# A minibinder for tetratricopeptide repeat protein 26

The target was tetratricopeptide repeat protein 26, from Bilateria, possibly represented here by a single domain.

Target sequence: MNSKPQQAWELYQSMETSSESFSLLQLLANDCYKMGQFMYAARAFDLLEKMDANPEYWEGKRGACVGTFQRVLAGKEEPECLREILDMLKTTSHSQAESISKVIRGWCKDKKISIP

Its site was almost entirely helical. Nonpolar side chains, including V66, F69, I100, V103 and W107, lay alongside the charged or polar E56, E59, R62, Q96, S99 and K102.

Starting sequence of the 69-residue binder: NSESFSSYQLDALLLLAAAHSQSDKITEEDEETYIELLISGDGGEAPKREFAEKSKSPKLREAAREVLQ

Computed backbone of the complex, before any changes:
Amino acid sequence: MNSKPQQAWELYQSMETSSESFSLLQLLANDCYKMGQFMYAARAFDLLEKMDANPEYWEGKRGACVGTFQRVLAGKEEPECLREILDMLKTTSHSQAESISKVIRGWCKDKKISIP
Amino acid sequence: NSESFSSYQLDALLLLAAAHSQSDKITEEDEETYIELLISGDGGEAPKREFAEKSKSPKLREAAREVLQ
Repeated sequence: MNSKPQQAWELYQSMETSSESFSLLQLLANDCYKMGQFMYAARAFDLLEKMDANPEYWEGKRGACVGTFQRVLAGKEEPECLREILDMLKTTSHSQAESISKVIRGWCKDKKISIP
Repeated sequence: NSESFSSYQLDALLLLAAAHSQSDKITEEDEETYIELLISGDGGEAPKREFAEKSKSPKLREAAREVLQ
């Protein structure tokens, strides 16, 4: 069953790269974050960060990746999302990303949580 | 304002790290990682106080106290 974040994501993907599609991506990132749809927010902020080195996009990506991790721990998100957020954290030069990845990996190892 | 969302999520991660640092299982690498997160200054006061008051690592307690000043 499609959700509103999935529908918005599909709309973005159907658009040519433009100022309009960039604006939709910003709206999608912020609204998904506020809704607690952290995996979609992480995907959106990851793309925004690659397009523009605005520190707010890193901050949003950081929060959404951690939020996704929390949802996996709560059983509200599929474990496959762990691989995706860890891969996203590798694509930035912020040293904090590596530190966050180490905390996530360490917790998963300690609790015997497999990262697919 | 993304600060409120980012701070809340980062706080949760830091609280997990603080809990881990209350055991004798953390490594020197864990200590360095947690110090790096603390000295960035990001995150709320609560996880920093948790480190300062409850961590078994003297280095982590000191780093947290410095950031709280």

The binder's first helix laid Q9, L13 and L16 against the site, while its second helix and the following loop met target Q96, S99, K102, V103 and R62. Each step mutated the parent sequence, meaning the best binder up to that point. All structures and changes in binding came from computation, and none was checked by experiment.

## 1. Positions 2 and 12

Mutating S to Y at position 2 and A to L at position 12 was predicted to improve binding. S2 had only grazed target E56 and E59, whereas the tyrosine ring packed against both, plausibly adding buried surface. L12 remained as marginal to target Q70 as alanine had been, and binder E29 lost its salt bridge to target K102. Both mutations entered the parent sequence.

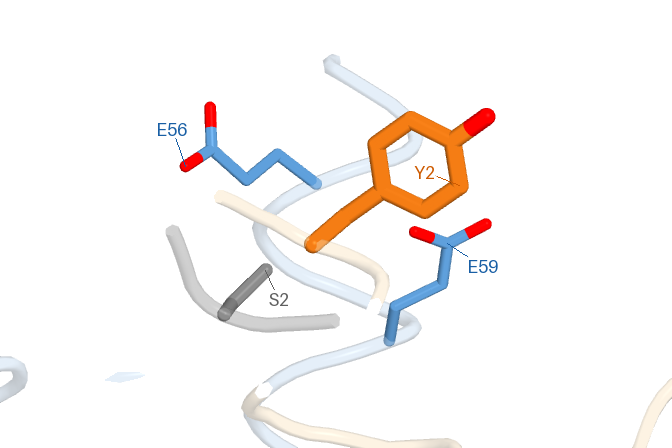
S to Y at position 2 beside target E56 and E59, with the old side chain gray, the new one orange and target residues blue. Here and below, any dashes link polar atoms that lie close in one sampled model; the text goes by what most predictions agree on, which may be fewer bonds.

## 2. Positions 13 and 16

L to I at position 13 with L to Q at position 16 scored far below the parent sequence. L13 had packed on target V66, F69, I100 and V103, and isoleucine lost I100. Q16 kept target F69 and added L73, but put a polar amide in nonpolar surroundings. The binder shifted, losing the hydrogen bond from its E36 to target S99. Altered shape or polarity could have been responsible.

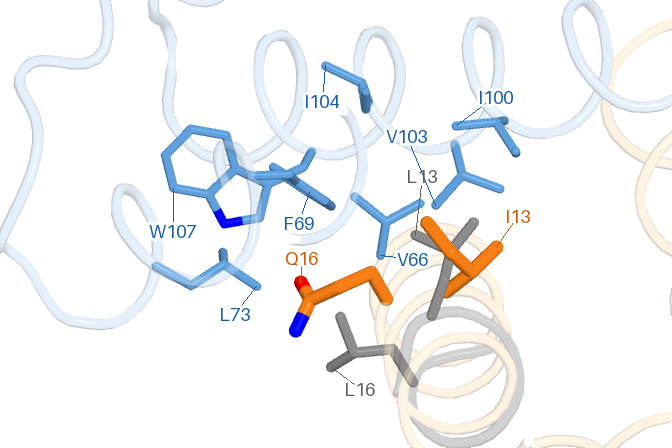
L to I at position 13 and L to Q at position 16, near target V66, F69, L73 and I100.

## 3. Positions 10 and 13

L to F at position 10 and L to M at position 13 were predicted to destabilize the complex greatly. F10 packed on target R62, Q96 and I100, which leucine had scarcely reached, while M13 lost target F69. The added contacts brought no net benefit, perhaps because flexible methionine fitted the nonpolar patch less well.

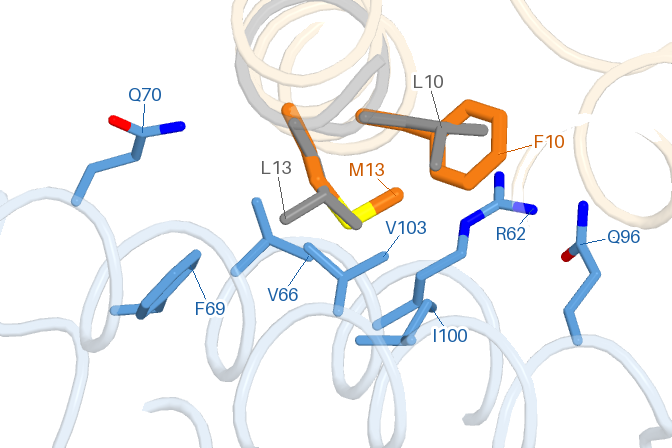
L to F at position 10 and L to M at position 13, near target R62, F69, Q96 and I100.

## 4. Positions 6 and 13

S to K at position 6 and L to K at position 13 were expected to hurt binding badly, and the variant could not be placed reliably. Binder S6 had touched target E59 and hydrogen-bonded to R62, which might repel a lysine. K13 would have brought a charge into the nonpolar patch, where shedding water is costly.

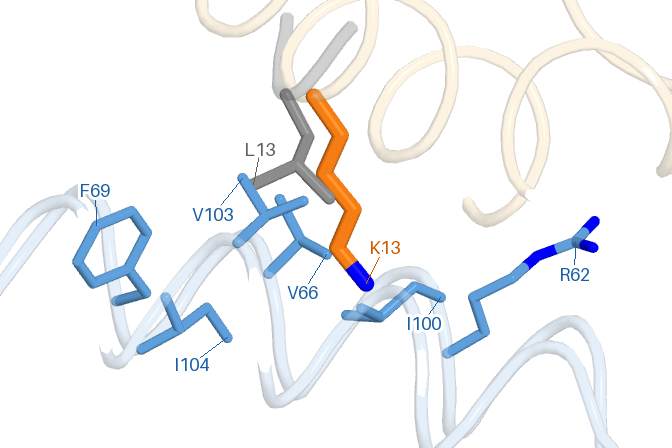
L to K at position 13, overlaid on the parent's pose, near target V66, F69, I100 and V103.

## 5. Positions 2, 9 and 29

Y to H at position 2, Q to I at position 9 and E to Q at position 29 were computed to be highly unfavorable. No dependable pose emerged. Isoleucine could not reproduce the hydrogen bond from binder Q9 to target Y33, and histidine offered target E56 and E59 a smaller ring. Binder E29 had been only peripheral to target K102.

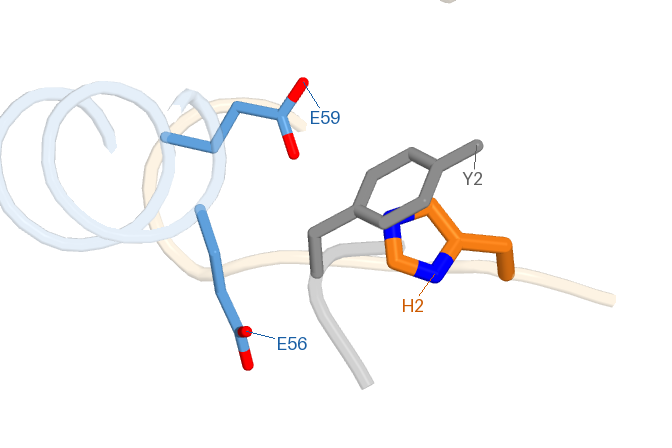
Y to H at position 2, overlaid on the parent's pose, beside target E56 and E59.

## 6. Positions 29 and 37

E to H at position 29 with L to T at position 37 was predicted to impair binding severely, leaving the pose uncertain. Binder L37 had rested on target S99, and the shorter threonine, which also favors helices less, may have weakened that support. The faint contact between binder E29 and target K102 explained little.

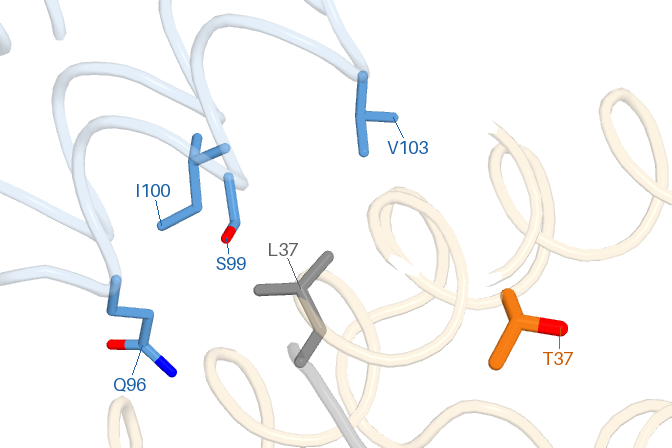
L to T at position 37, overlaid on the parent's pose, near target Q96, S99 and V103.

## 7. Positions 1 and 5

N to G at position 1 and F to N at position 5 scored about level with the parent sequence, which was retained. Neither residue at position 1 engaged the target steadily. N5 lost the ring's packing on target F45 and G60 but kept both the packing and the backbone hydrogen bond with Y33. The ring therefore appeared dispensable in this setting.

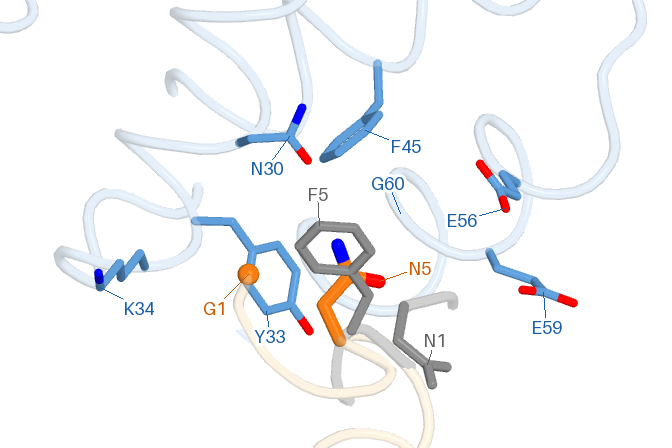
N to G at position 1 and F to N at position 5, with target Y33, F45 and G60.

## 8. Positions 33 and 36

T to L at position 33 and E to H at position 36 were expected to hurt binding considerably, and no trustworthy arrangement was found. Binder T33 had packed on target S99 and K102, while binder E36 hydrogen-bonded to S99. Leucine may have crowded this polar edge, and histidine may have lacked the reach of glutamate.

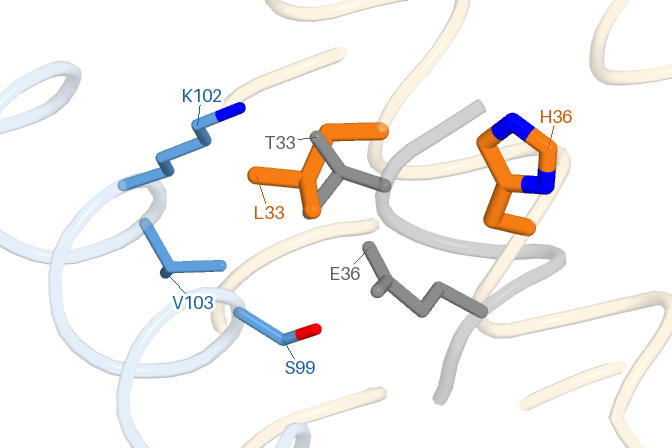
T to L at position 33 and E to H at position 36, near target S99, K102 and V103.

## 9. Positions 9, 33 and 42

Q to I at position 9, T to H at position 33 and D to L at position 42 scored far below the parent sequence, without a credible pose. Binder D42 had made a salt bridge to target R62 and a hydrogen bond to Q96, neither possible for a leucine side chain. I9 again removed a hydrogen-bonding group, and H33 added bulk where threonine had met target S99 and K102.

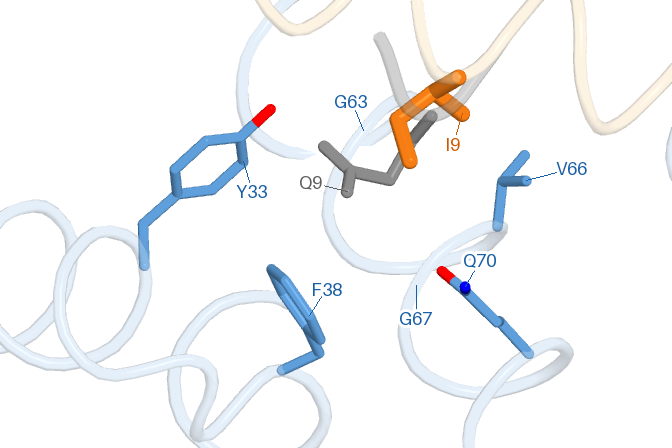
Q to I at position 9, near target Y33, F38, G63 and V66.

## 10. Positions 6 and 10

S to T at position 6 and L to I at position 10 were predicted to destabilize the complex sharply, and the binder's placement became uncertain. Both mutations introduced branching next to the backbone, which might have disturbed the hydrogen bond from binder S6 to target R62 or the first helix itself. The contacts alone did not explain so large an effect.

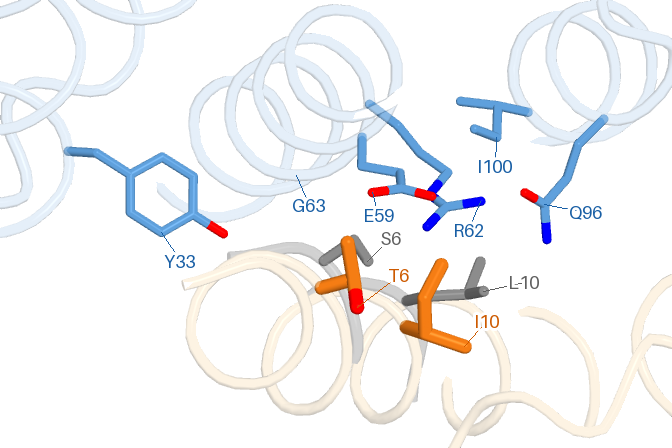
S to T at position 6 and L to I at position 10, near target E59, R62, Q96 and I100.

## 11. Positions 1 and 36

N to K at position 1 with E to L at position 36 was computed to be very unfavorable and gave no reliable pose. Binder N1 had no lasting target contact, so suspicion fell on L36, whose side chain could not hydrogen-bond to target S99.

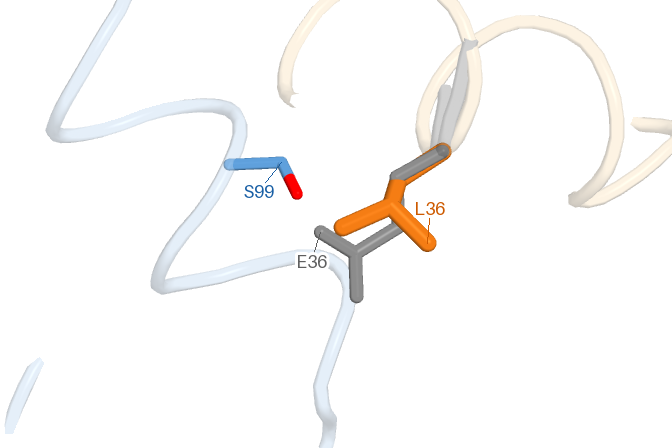
E to L at position 36, overlaid on the parent's pose, beside target S99.

## 12. Positions 4, 10 and 16

S to D at position 4, L to W at position 10 and L to M at position 16 were predicted to impair binding. Position 4 stayed unengaged, while W10 packed on target R62, Q96 and I100. M16 kept target F69, added Q70 and made a backbone hydrogen bond with W107, which binder H20 also reached. However, binder T33 and E36 lost target S99, suggesting that the first helix gained at the expense of the second.

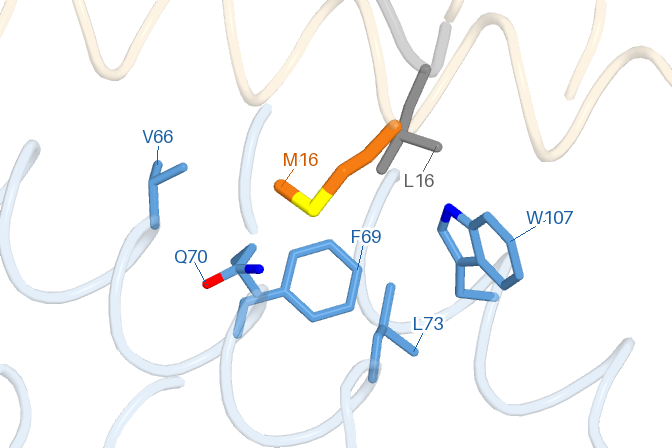
L to M at position 16, near target F69, Q70 and W107.

## 13. Positions 5, 29 and 36

F to N at position 5, E to L at position 29 and E to S at position 36 scored far below the parent sequence, with the pose unresolved. N5 had been tolerated in step 7, which pointed toward the glutamates. Serine may have been too short to reach target S99, and leucine removed a negative charge near target K102.

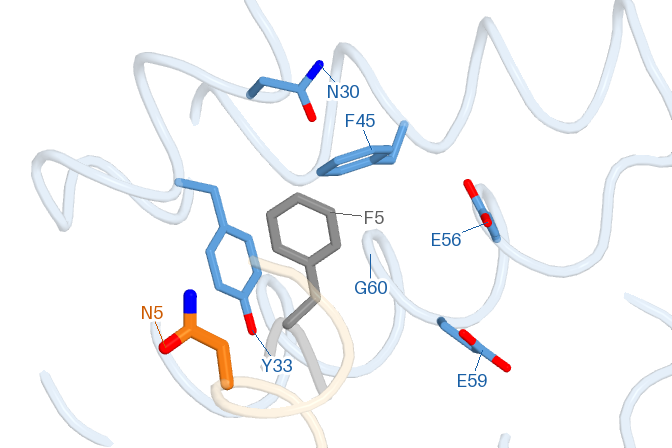
F to N at position 5, near target Y33, F45 and G60.

## 14. Positions 9, 12 and 16

Q to Y at position 9, L to A at position 12 and L to V at position 16 were predicted to stabilize the complex greatly. Y9 gave up glutamine's contacts with target Y33 and F38, instead hydrogen-bonding to R62 and Q96 and packing on R62, G63 and V66. The restored A12 settled against target Q70. Where L16 had met only target F69, V16 also met L73, V103 and W107, so smaller side chains may have let the helix sit closer.

Binder Y2 gained a hydrogen bond to target E56, and binder E29 recovered its salt bridge to K102. Binder L13 lost target V66, and binder D42 lost its hydrogen bond to Q96. The mutations were not tested separately, and all three entered the parent sequence.

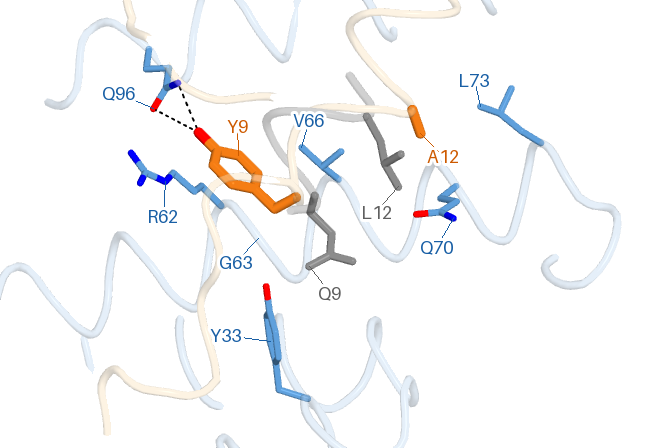
Q to Y at position 9 and L to A at position 12, near target R62, V66, Q70 and Q96.

## 15. Positions 13 and 40

L to K at position 13 and S to N at position 40 were expected to hurt binding severely, and no convincing pose resulted. Binder S40 had only brushed target Q96, but binder L13 had packed on F69, I100 and V103. As in step 4, a charge facing this patch was the likelier cause.

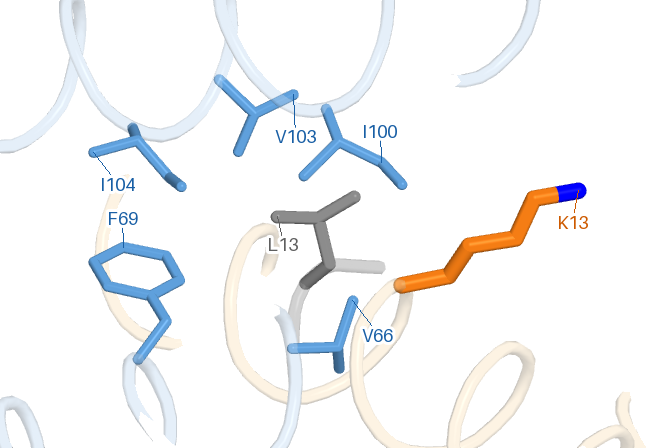
L to K at position 13, near target F69, I100 and V103.

## 16. Positions 2 and 9

Y to D at position 2 with Y to F at position 9 scored far below the parent sequence and could not be positioned with confidence. Phenylalanine lacked the hydroxyl that let Y9 hydrogen-bond to target R62 and Q96. Aspartate replaced a partner of target E56 with a like charge. Either change could have accounted for the result.

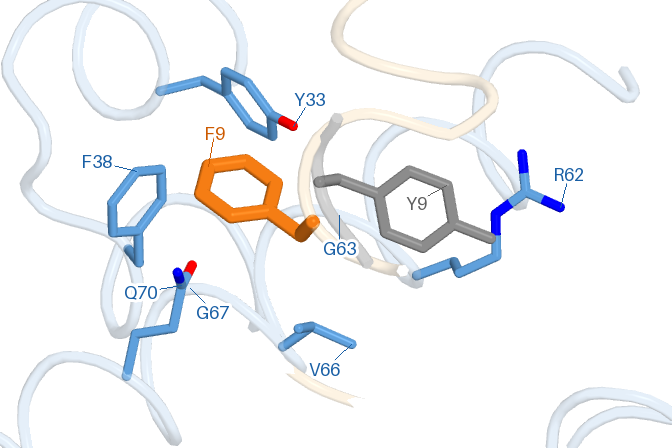
Y to F at position 9, near target R62, G63 and V66.

## 17. Positions 29 and 33

E to F at position 29 and T to E at position 33 were computed to be strongly unfavorable, leaving the pose in doubt. F29 could not form the salt bridge to target K102. E33 offered a replacement charge nearby, but may have fitted poorly where the compact threonine had packed on target S99 and K102.

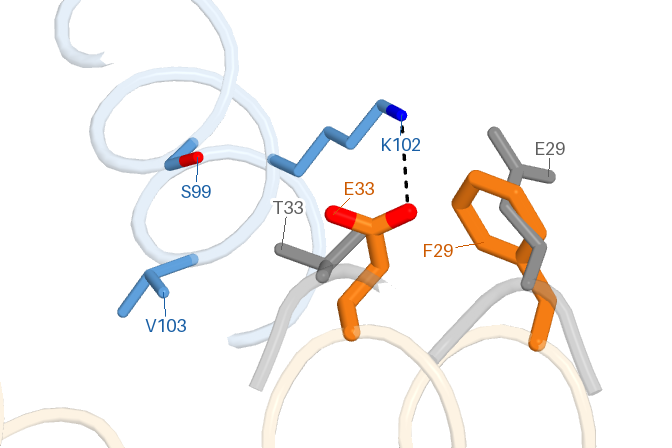
E to F at position 29 and T to E at position 33, near target S99 and K102.

## 18. Positions 12, 13 and 29

A to S at position 12, L to A at position 13 and E to W at position 29 were predicted to impair binding heavily, with no reliable placement. A13 was probably too small to fill the space against target F69, I100 and V103. W29 removed the charge paired with target K102, and S12 added a hydroxyl where alanine had packed on target Q70.

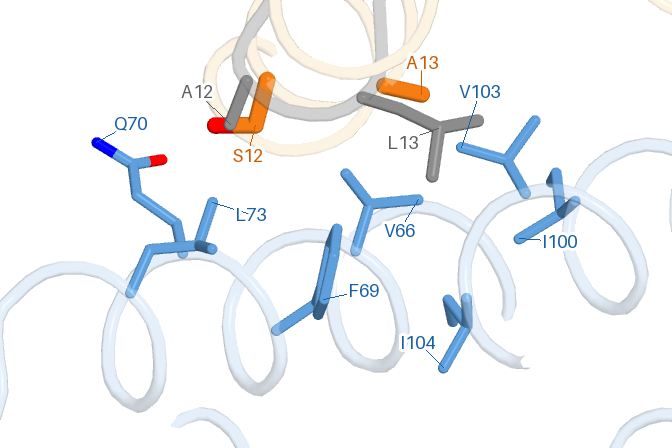
A to S at position 12 and L to A at position 13, overlaid on the parent's pose, near target F69, Q70 and I100.

## 19. Positions 5, 12 and 36

F to Y at position 5, A to V at position 12 and E to A at position 36 were predicted to destabilize the complex. Y5 kept target Y33 but lost F45, E59 and G60. V12 added target V66 to its Q70 contact, and A36 lost the hydrogen bond to target S99. The binder shifted, parting its Y9 from target G63 and from the hydrogen bond to R62, and its L13 from target F69. These losses may have outweighed new packing, including that of binder H20 on target G106 and D110.

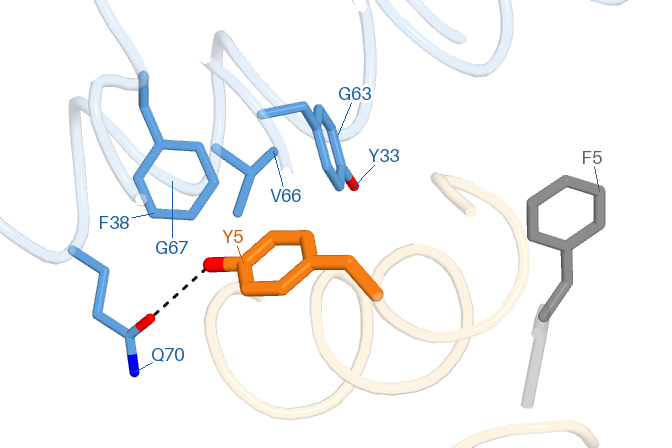
F to Y at position 5, with the parent overlaid on the new pose, near target Y33, F38 and V66.

## The resulting design and the target's preferences

The best design came from step 14 and scored far above the start, with a confidently modelled interface. Its net mutations were S to Y at position 2, Q to Y at position 9 and L to V at position 16.

Final sequence: NYESFSSYYLDALLLVAAAHSQSDKITEEDEETYIELLISGDGGEAPKREFAEKSKSPKLREAAREVLQ

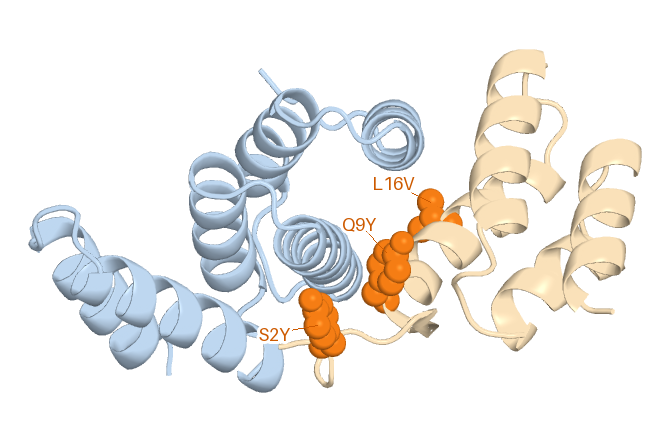
The final complex, with the target pale blue, the binder pale orange and side chains that differ from the start as orange spheres.

Because mutations always came in groups, preferences at single positions remained inferences. On the binder's first helix, the predictions favored a tyrosine at position 9, able both to pack and to hydrogen-bond with target R62 and Q96. They favored leucine at 13 and a compact valine at 16 against the nonpolar patch around target F69 and V103, with a small alanine at 12. In the preceding loop they favored Y2 against target E56, while position 5 tolerated asparagine in one setting.

Along the polar edge, the predictions favored keeping binder E29 and D42 opposite target K102 and R62, and binder T33, E36 and L37 around target S99. They argued against charge or a changed shape at position 13, purely nonpolar residues at 9, the loss of E36, and large rings at 10, whose extra contacts never came with better predicted binding.